A surface that mixes charged groups, exposed backbone and hydrophobic side chains poses a chemical problem: a partner must cover the oily parts while replacing the water it strips from the polar ones. The target here, a DUF6924 domain-containing protein from Micrococcales, presents such a surface, mostly on loops and helices. The partner is a 74-residue minibinder. No measurements enter this account; every structure and effect is predicted.

Target sequence, possibly one domain of the protein: MASLPASNDSLLVLSTTGRASEWQTLRDIVRTDTEDGFRAYVTFVDDEVWRGATAEELRDAMPARGSRAAILFAADERTLSEPGFPVLVIDLAEHRPPFRCIAAQLWAVENNLNIANMDWEEFADAVDGTGVYRGF

Starting binder: MDFFEKLRELLERAKNKEEKIKFLEEYKREEGGLFSEREEKSLDFILFIIREGEESDYKERVEQILRNYKFPRR

In silico complex, binder last:
Amino acid sequence: MASLPASNDSLLVLSTTGRASEWQTLRDIVRTDTEDGFRAYVTFVDDEVWRGATAEELRDAMPARGSRAAILFAADERTLSEPGFPVLVIDLAEHRPPFRCIAAQLWAVENNLNIANMDWEEFADAVDGTGVYRGF
Amino acid sequence: MDFFEKLRELLERAKNKEEKIKFLEEYKREEGGLFSEREEKSLDFILFIIREGEESDYKERVEQILRNYKFPRR
């Protein structure tokens, strides 16, 4: 069974096909610092084996060692087909239901959940009617 | 001096990666019983990224972490 790579970062896994241009745009957005100099620390995973993987399959594929990340990100079909690139946010700590976060706000979710500065619910309860956190 | 102000002081005093790890581990050993759950998790994560990275890789990230630790944004 394939395993996701070990990393100091949270992983952002491409789980759909046919959206190469959108995938590149998403990566550019995520890599760009905010005006205040914040960015998400993610390792992008672009491996064919993860195409079509569900949140549960990706969660189960996390390596046993070499990661301390509290969260896992996925760029699925919805991510790459909707404005704002709503990335799927998967809980690695307590198996709470996933929510989505636009690419431009991924830094806030990544930074604050990995250092335990905020609780999962602070973001999950702030999503809009389509399940997407767009900032406070 | 609050928790994150102390971390900043220790990291600024440390001359290299090894001293950063030493100072943070000593801080955790000496005062860790007084840390909140969030503080303990934050320090453990900070130690993880320092231990696993080169100084050029983790320095900016640690500075960002220290800047993020405040009241949650509203």
């Amino acid at each position: 069974m394939a395993s996701l790579p070990a990393s100091n970062d949270s992983l952002l896994v491409l789980s759909t096909t046919g959206r190469a241009s959108e995938w590149q745009t998403l990566r550019d957005i995520v890599r760009t610092d905010t005006e205040d100099g914040f960015r998400a620390y993610v390792t992008f995973v672009d491996d064919e084996v993860w195409r079509g993987a569900t949140a549960e399959e990706l969660r189960d594929a996390m390596p046993a060692r070499g990661s301390r990340a509290a969260i896992l990100f996925a760029a699925d079909e919805r991510t790459l087909s909707e404005p704002g690139f709503p990335v799927l946010v998967i809980d690695l700590a307590e198996h709470r239901p996933p929510f989505r976060c636009i690419a431009a706000q991924l830094w806030a979710v990544e930074n604050n959940l990995n250092i335990a500065n905020m609780d999962w619910e602070e973001f999950a309860d702030a999503v809009d009617g389509t399940g997407v956190y767009r900032g406070f | 001096m609050d928790f994150f102000e102390k971390l900043r002081e220790l990291l600024e005093r440390a001359k290299n990666k090894e001293e950063k790890i030493k100072f943070l581990e000593e801080y955790k050993r000496e005062e860790g019983g007084l840390f909140s759950e969030r503080e303990e998790k934050s320090l453990d994560f900070i130690l993880f990224i320092i231990r696993e990275g080169e100084e050029s890789d983790y320095k900016e990230r640690v500075e960002q972490i220290l800047r993020n630790y405040k009241f949650p944004r509203r």

The binder meets the target mainly through its third and fourth helices. Every change is made in the binder, and each mutant is built from and compared with the running best, initially the starting design.

Give me a call on S to H at position 42 with R to Y at position 61: keep, cut, or indifferent? Cut; predicted binding worsens greatly. In helix 3, binder S42 hydrogen-bonds to the backbone of target I115. In helix 4, binder R61 forms salt bridges with target D9 and E110, bonds to the N8 backbone and rests against Y41. The mutant has no reliable docked structure. Histidine may crowd the backbone and tyrosine lacks the positive charge, but their effects cannot be separated.

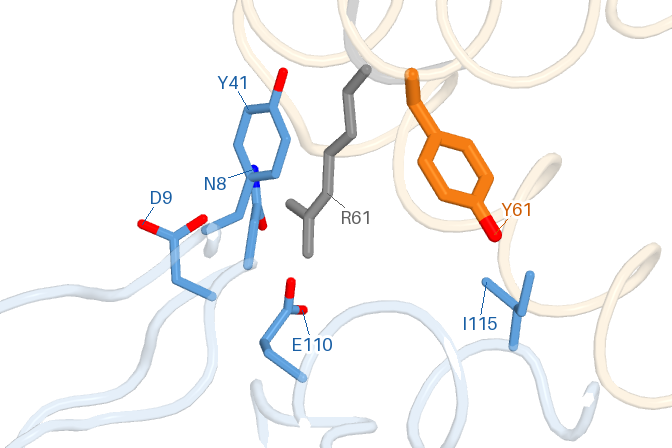
R to Y at position 61, laid onto the earlier pose, with the old side chain gray, the new one orange and target N8, D9, Y41 and E110 blue. Each close-up shows one of several predicted models, with close polar atoms joined by dashes; the description keeps to bonds found in a majority of the models.

Should R to P at position 38 with R to Y at position 67 be avoided? Yes, modelled binding drops steeply. Binder R38, in helix 3, pairs with target D119 and E122, touches A116 and bonds to the N117 backbone. Binder R67, in helix 4, bonds to the backbone of target D36 and lies against F38. The new contacts are uncertain. Losing either arginine could hurt, and proline may also distort its helix.

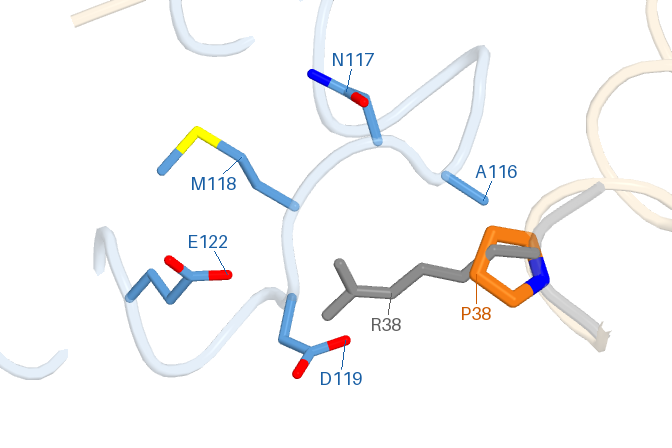
R to P at position 38, with target A116, N117, D119 and E122.

Can F to I at position 45 be regarded as beneficial for engaging the target? No, it is predicted to be highly detrimental. Binder F45, in helix 3, lies against target N114 and I115, whereas the mutant cannot be placed with confidence. Isoleucine is still hydrophobic, which suggests that the ring's reach or flat shape matters.

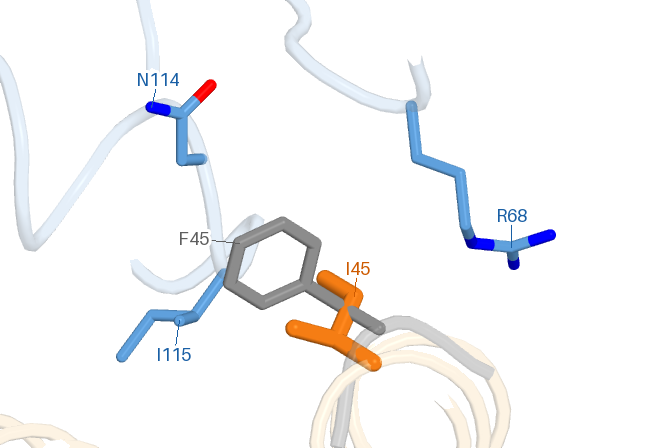
F to I at position 45, with target R68, N114 and I115.

Does K to E at position 59 leave binding intact? Yes, predicted binding is essentially untouched. Neither side chain at this helix 4 position holds a lasting contact with the target, which probably explains why charge reversal is tolerated. Binder Q64 gains contact with target Y41, and binder N68 with target I115, without evident benefit. The change is not retained.

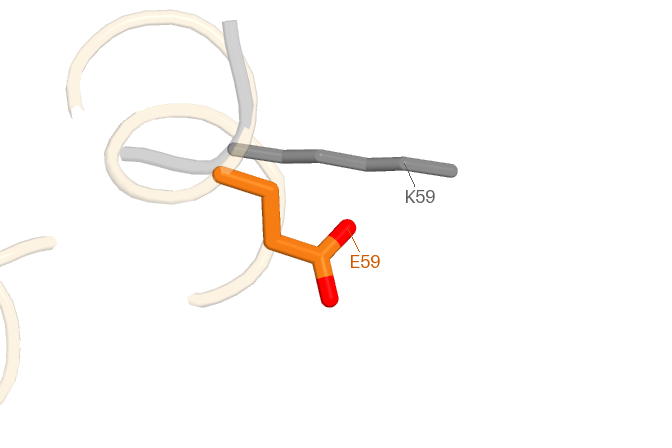
K to E at position 59, with no target residue near enough to draw.

What is the net effect of S to I at position 42? A loss in computed binding. Serine's hydroxyl can bond to the backbone of target I115, while isoleucine has no hydroxyl and needs more room. Either difference could be responsible, and no dependable model of the complex emerges to decide between them.

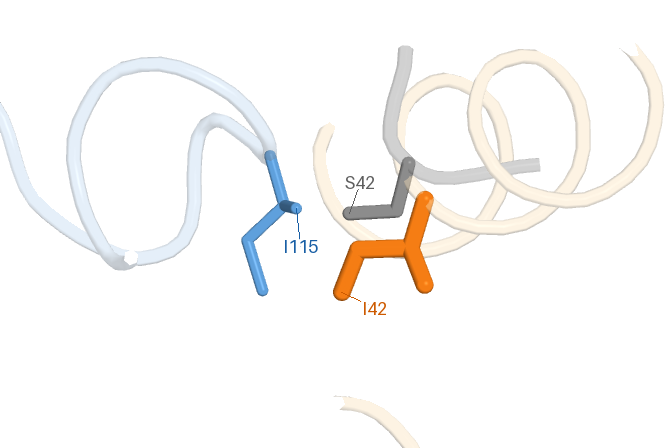
S to I at position 42, with target I115.

Keep, cut, or indifferent: I to V at position 65 with R to K at position 73? Cut; binding is expected to worsen. Binder I65, in helix 4, meets target I115, and binder R73, in the terminal loop, leans on target W107. Both replacements preserve chemical class but shorten the side chain. Lost reach at either site is plausible, though the mutant's placement is unresolved.

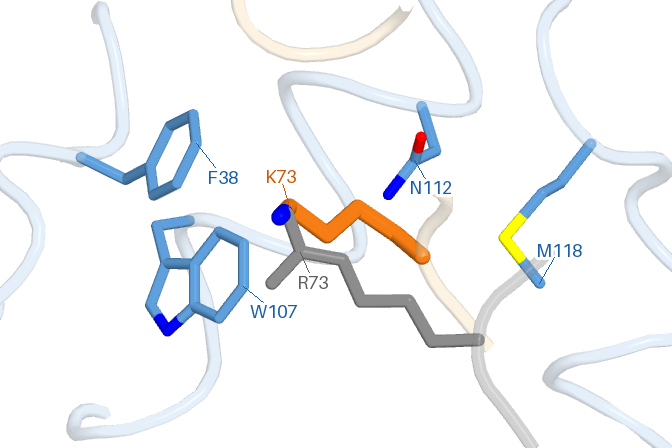
R to K at position 73, with target F38, W107, N112 and M118.

Should F to K at position 45 with Q to I at position 64 be avoided? Yes, predicted binding falls sharply. Binder Q64, in helix 4, rests on target F38 and hydrogen-bonds to N111 and the R39 backbone. Isoleucine's side chain cannot make those bonds, and lysine brings charge where a ring covered target I115. Both may contribute, but the new contacts cannot be established.

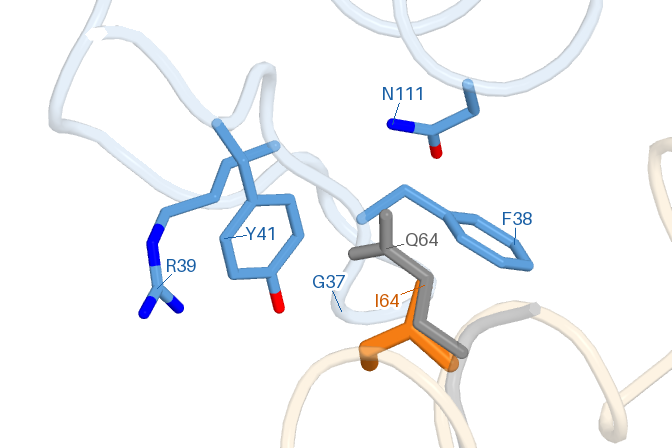
Q to I at position 64, with target F38, R39 and N111.

Can F to Q at position 45 be counted as beneficial? No, it is severely detrimental to modelled binding. The ring's fit against target N114 and I115 gives way to an uncertain arrangement. Since polar glutamine and oily isoleucine both fare badly alone, this spot appears to prefer a broad aromatic face.

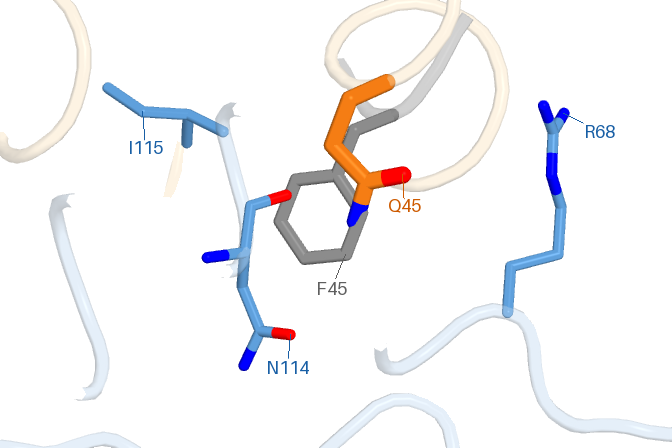
F to Q at position 45, with target R68, N114 and I115.

Does Q to Y at position 64 leave binding intact? No, it impairs predicted binding. Glutamine's flexible amide reaches target N111 and the R39 backbone, while the tyrosine mutant finds no convincing fit. Tyrosine can hydrogen-bond too, but its bulky ring probably holds the hydroxyl in an unsuitable place.

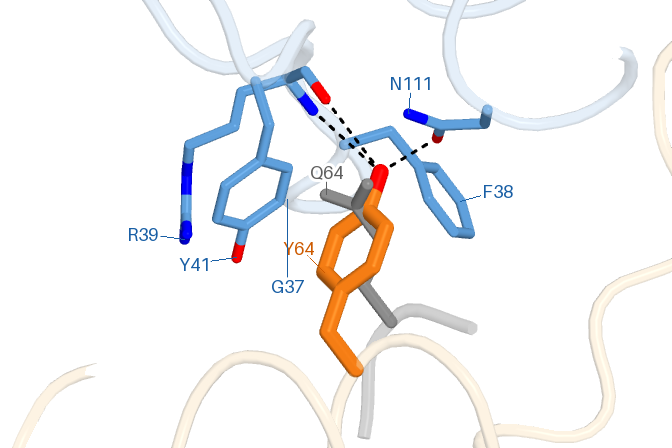
Q to Y at position 64, with target F38, R39, Y41 and N111.

What is the net effect when the running best takes K to I at position 41 and F to Q at position 45? A large predicted loss. Binder K41, in helix 3, touches target A116, beside the residues under binder F45. The mutant's contacts are undetermined. Glutamine at 45 is very damaging alone, so this says little about position 41.

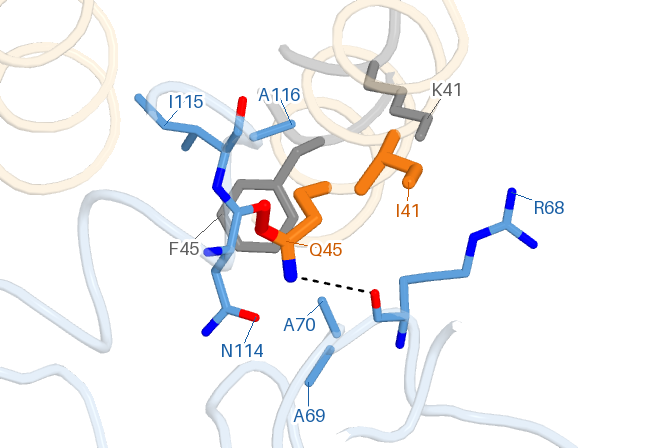
K to I at position 41 and F to Q at position 45, with target N114, I115 and A116.

Give me a call on R to Q at position 67: keep, cut, or indifferent? Cut; computed binding is far weaker. Arginine lies along target F38 while donating a hydrogen bond to the D36 backbone. With glutamine, no trustworthy complex appears. It is also a donor, but shorter and neutral, so length, charge or both seem necessary.

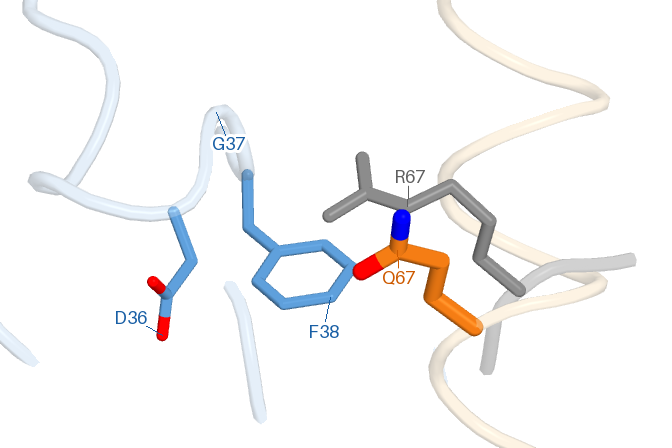
R to Q at position 67, with target D36, G37 and F38.

Should R to T at position 38 be avoided? Yes, binding is predicted to drop. Short, uncharged threonine cannot reproduce arginine's salt bridges to target D119 and E122, and the mutant's orientation is unclear. A loss without proline suggests that the arginine side chain itself contributes.

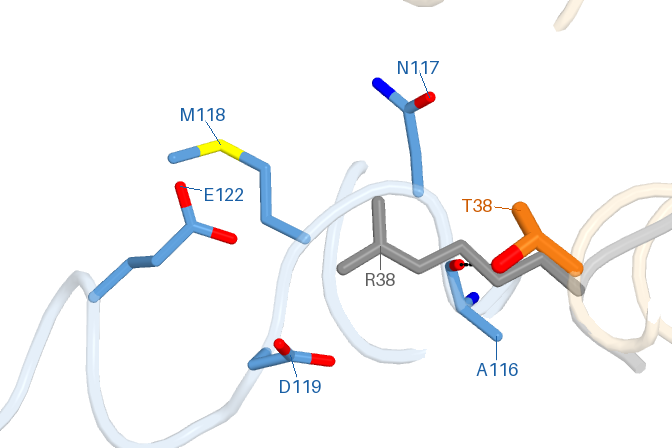
R to T at position 38, with target N117, D119 and E122.

Can S to T at position 42 with E to F at position 60 be regarded as beneficial? No, the pair is expected to be very detrimental. Binder E60, in helix 4, forms a salt bridge with target R39, although it sits near the similarly charged D33. Phenylalanine removes attraction and repulsion alike, while threonine keeps a hydroxyl but may crowd target I115. The mutant docks inconclusively, and neither change can be singled out.

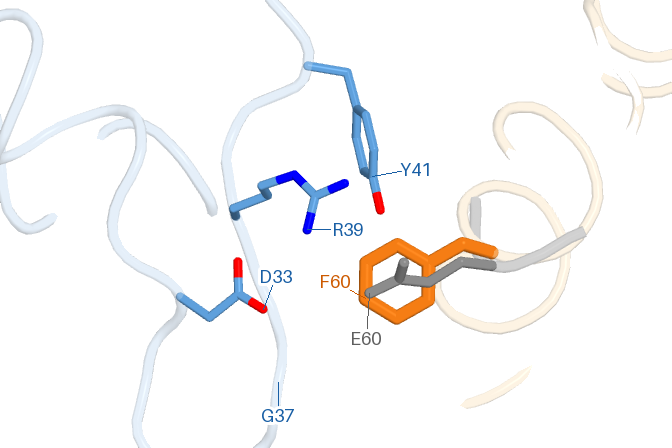
E to F at position 60, with target D33, R39 and Y41.

Does Q to I at position 64 with P to K at position 72 leave binding intact? No, modelled binding is impaired. Binder P72, in the terminal loop, only grazes target N117 and M118, and the new contacts remain unknown. Losing glutamine's hydrogen bonds would fit the other results at 64, but removing proline could also loosen the loop.

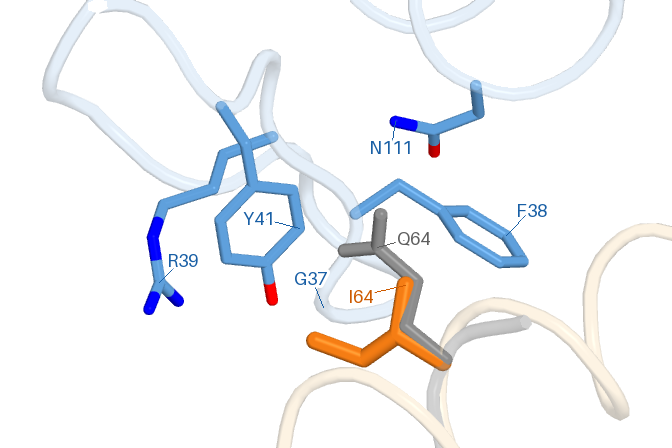
Q to I at position 64, with target G37, F38, R39 and N111.

What is the net effect of N to H at position 68? Essentially none on predicted binding. Binder N68, in helix 4, touches target F38 and N111 and hydrogen-bonds to the latter. Histidine preserves these interactions and also reaches target W107. The position apparently has room for a larger side chain, but the change is not carried forward.

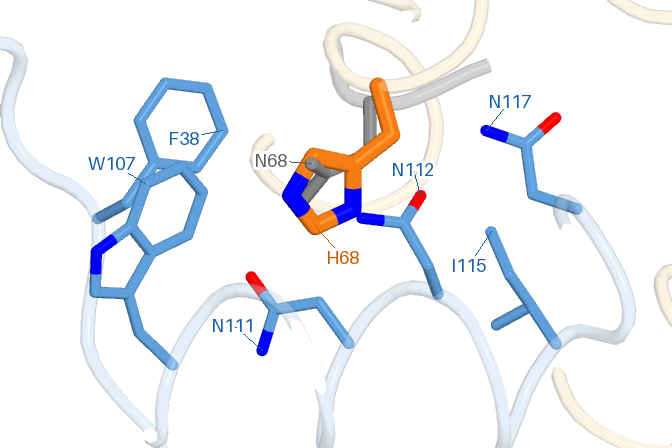
N to H at position 68, with target F38, W107 and N111.

Keep, cut, or indifferent: Q to E at position 64 with Y to E at position 69? Cut; predicted binding is much worse. Glutamate at 64 loses glutamine's ability to donate hydrogen bonds, and at 69, also in helix 4, it replaces a ring resting on target N117. No credible bound arrangement results. Added negative charge may also be unwelcome at a site rich in acidic residues.

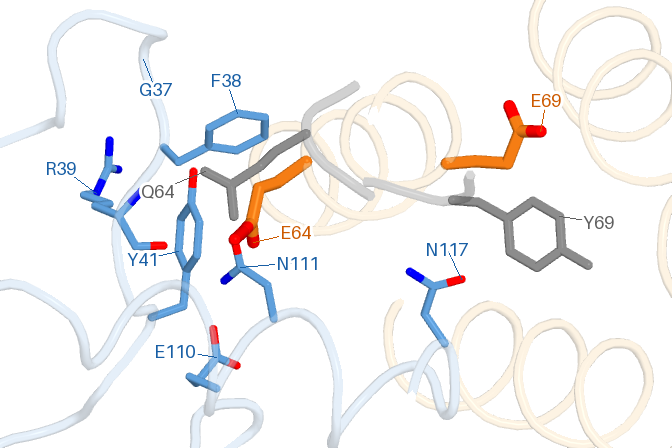
Q to E at position 64 and Y to E at position 69, with target F38, R39, N111 and N117.

Should N to L at position 68 be avoided? No, it boosts predicted binding, and this mutant becomes the running best. Leucine gives up the hydrogen bond to target N111 but still touches F38 and N111, and now reaches N112 and I115. Fuller nonpolar packing probably outweighs the lost bond. The loop may help too: binder F71 gains contact with target D36 and F38, and binder R73 bonds to the backbone of target N117.

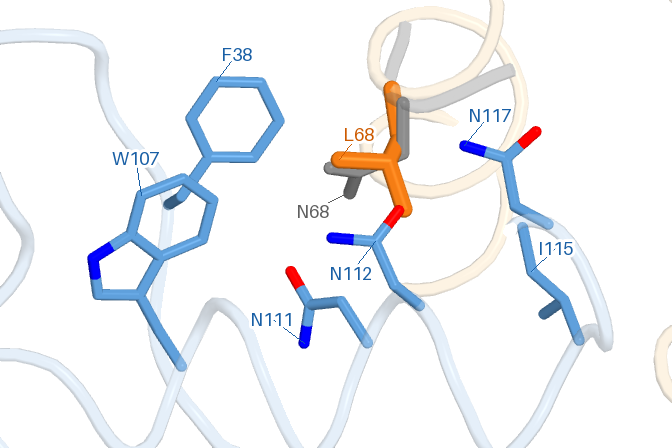
N to L at position 68, with target F38, N111, N112 and I115.

Can K to Y at position 28 with R to I at position 73 be regarded as beneficial? Yes, the computed gain is large, and both join L68 in the running best. Beforehand, binder R73 touches target M118, pairs with E122 and bonds to the N117 backbone. Isoleucine instead nestles among target W107, M118, F123 and F136. Binder F45 also gains contact with target R68, and binder R74 with target M118. Position 28, in helix 2, has no persistent target contact before or after. Covering the hydrophobic cluster is therefore the likelier explanation, although neither change is tested alone.

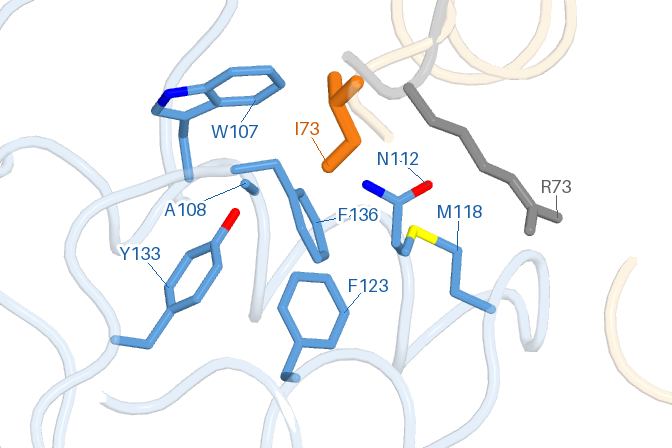
R to I at position 73, with target W107, M118, F123 and F136.

Does E to L at position 52 leave binding intact? No, it weakens predicted binding and is discarded. Both side chains at this helix 3 position merely brush target N8. Elsewhere, binder R74 loses contact with target F136, but the local contacts do not explain the result.

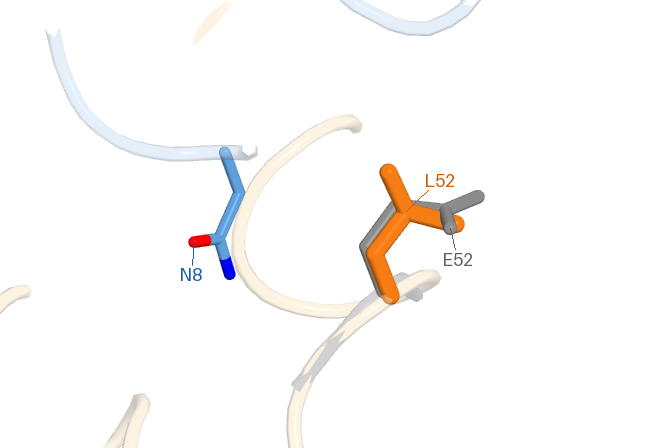
E to L at position 52, with target N8.

The best design overall carries K to Y at position 28, N to L at position 68 and R to I at position 73. Its interface is confidently modelled, and it is predicted to bind far better than the start.

Final binder: MDFFEKLRELLERAKNKEEKIKFLEEYYREEGGLFSEREEKSLDFILFIIREGEESDYKERVEQILRLYKFPIR

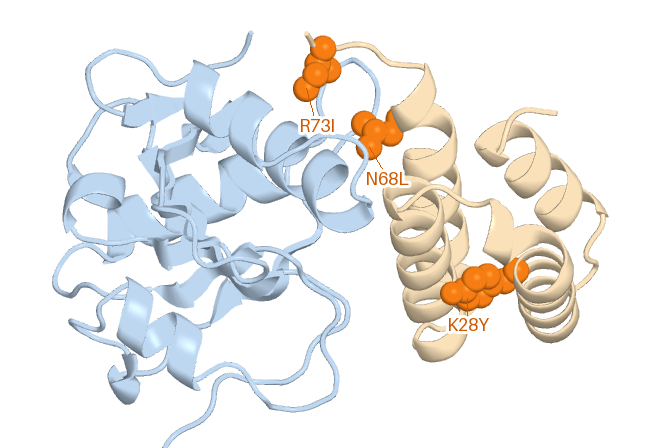
The whole final complex, with the target pale blue, the binder pale orange and side chains that differ from the start as orange spheres.

The predictions favor a binder that combines polar anchors with well-fitted hydrophobic side chains. Single changes support arginine at 38 facing target D119 and E122, a small hydroxyl-bearing residue at 42 and an aromatic ring at 45 against target I115, glutamine at 64 between target R39 and N111, and arginine at 67 beside target D36 and F38. Binder E60, R61 and I65 also look worth preserving, though they are changed only in pairs. Binder D44 and F48 contact target R68 but remain untested.

The predicted gains favor leucine at 68, between target F38 and I115, and probably isoleucine at 73, against target W107, M118, F123 and F136. Hydrophobicity is not favored everywhere: the predictions argue against isoleucine at 42 or 45, tyrosine at 64 and leucine at 52, as well as against shorter, neutral replacements for the arginines at 38 and 67, or acids at 64 and 69 together.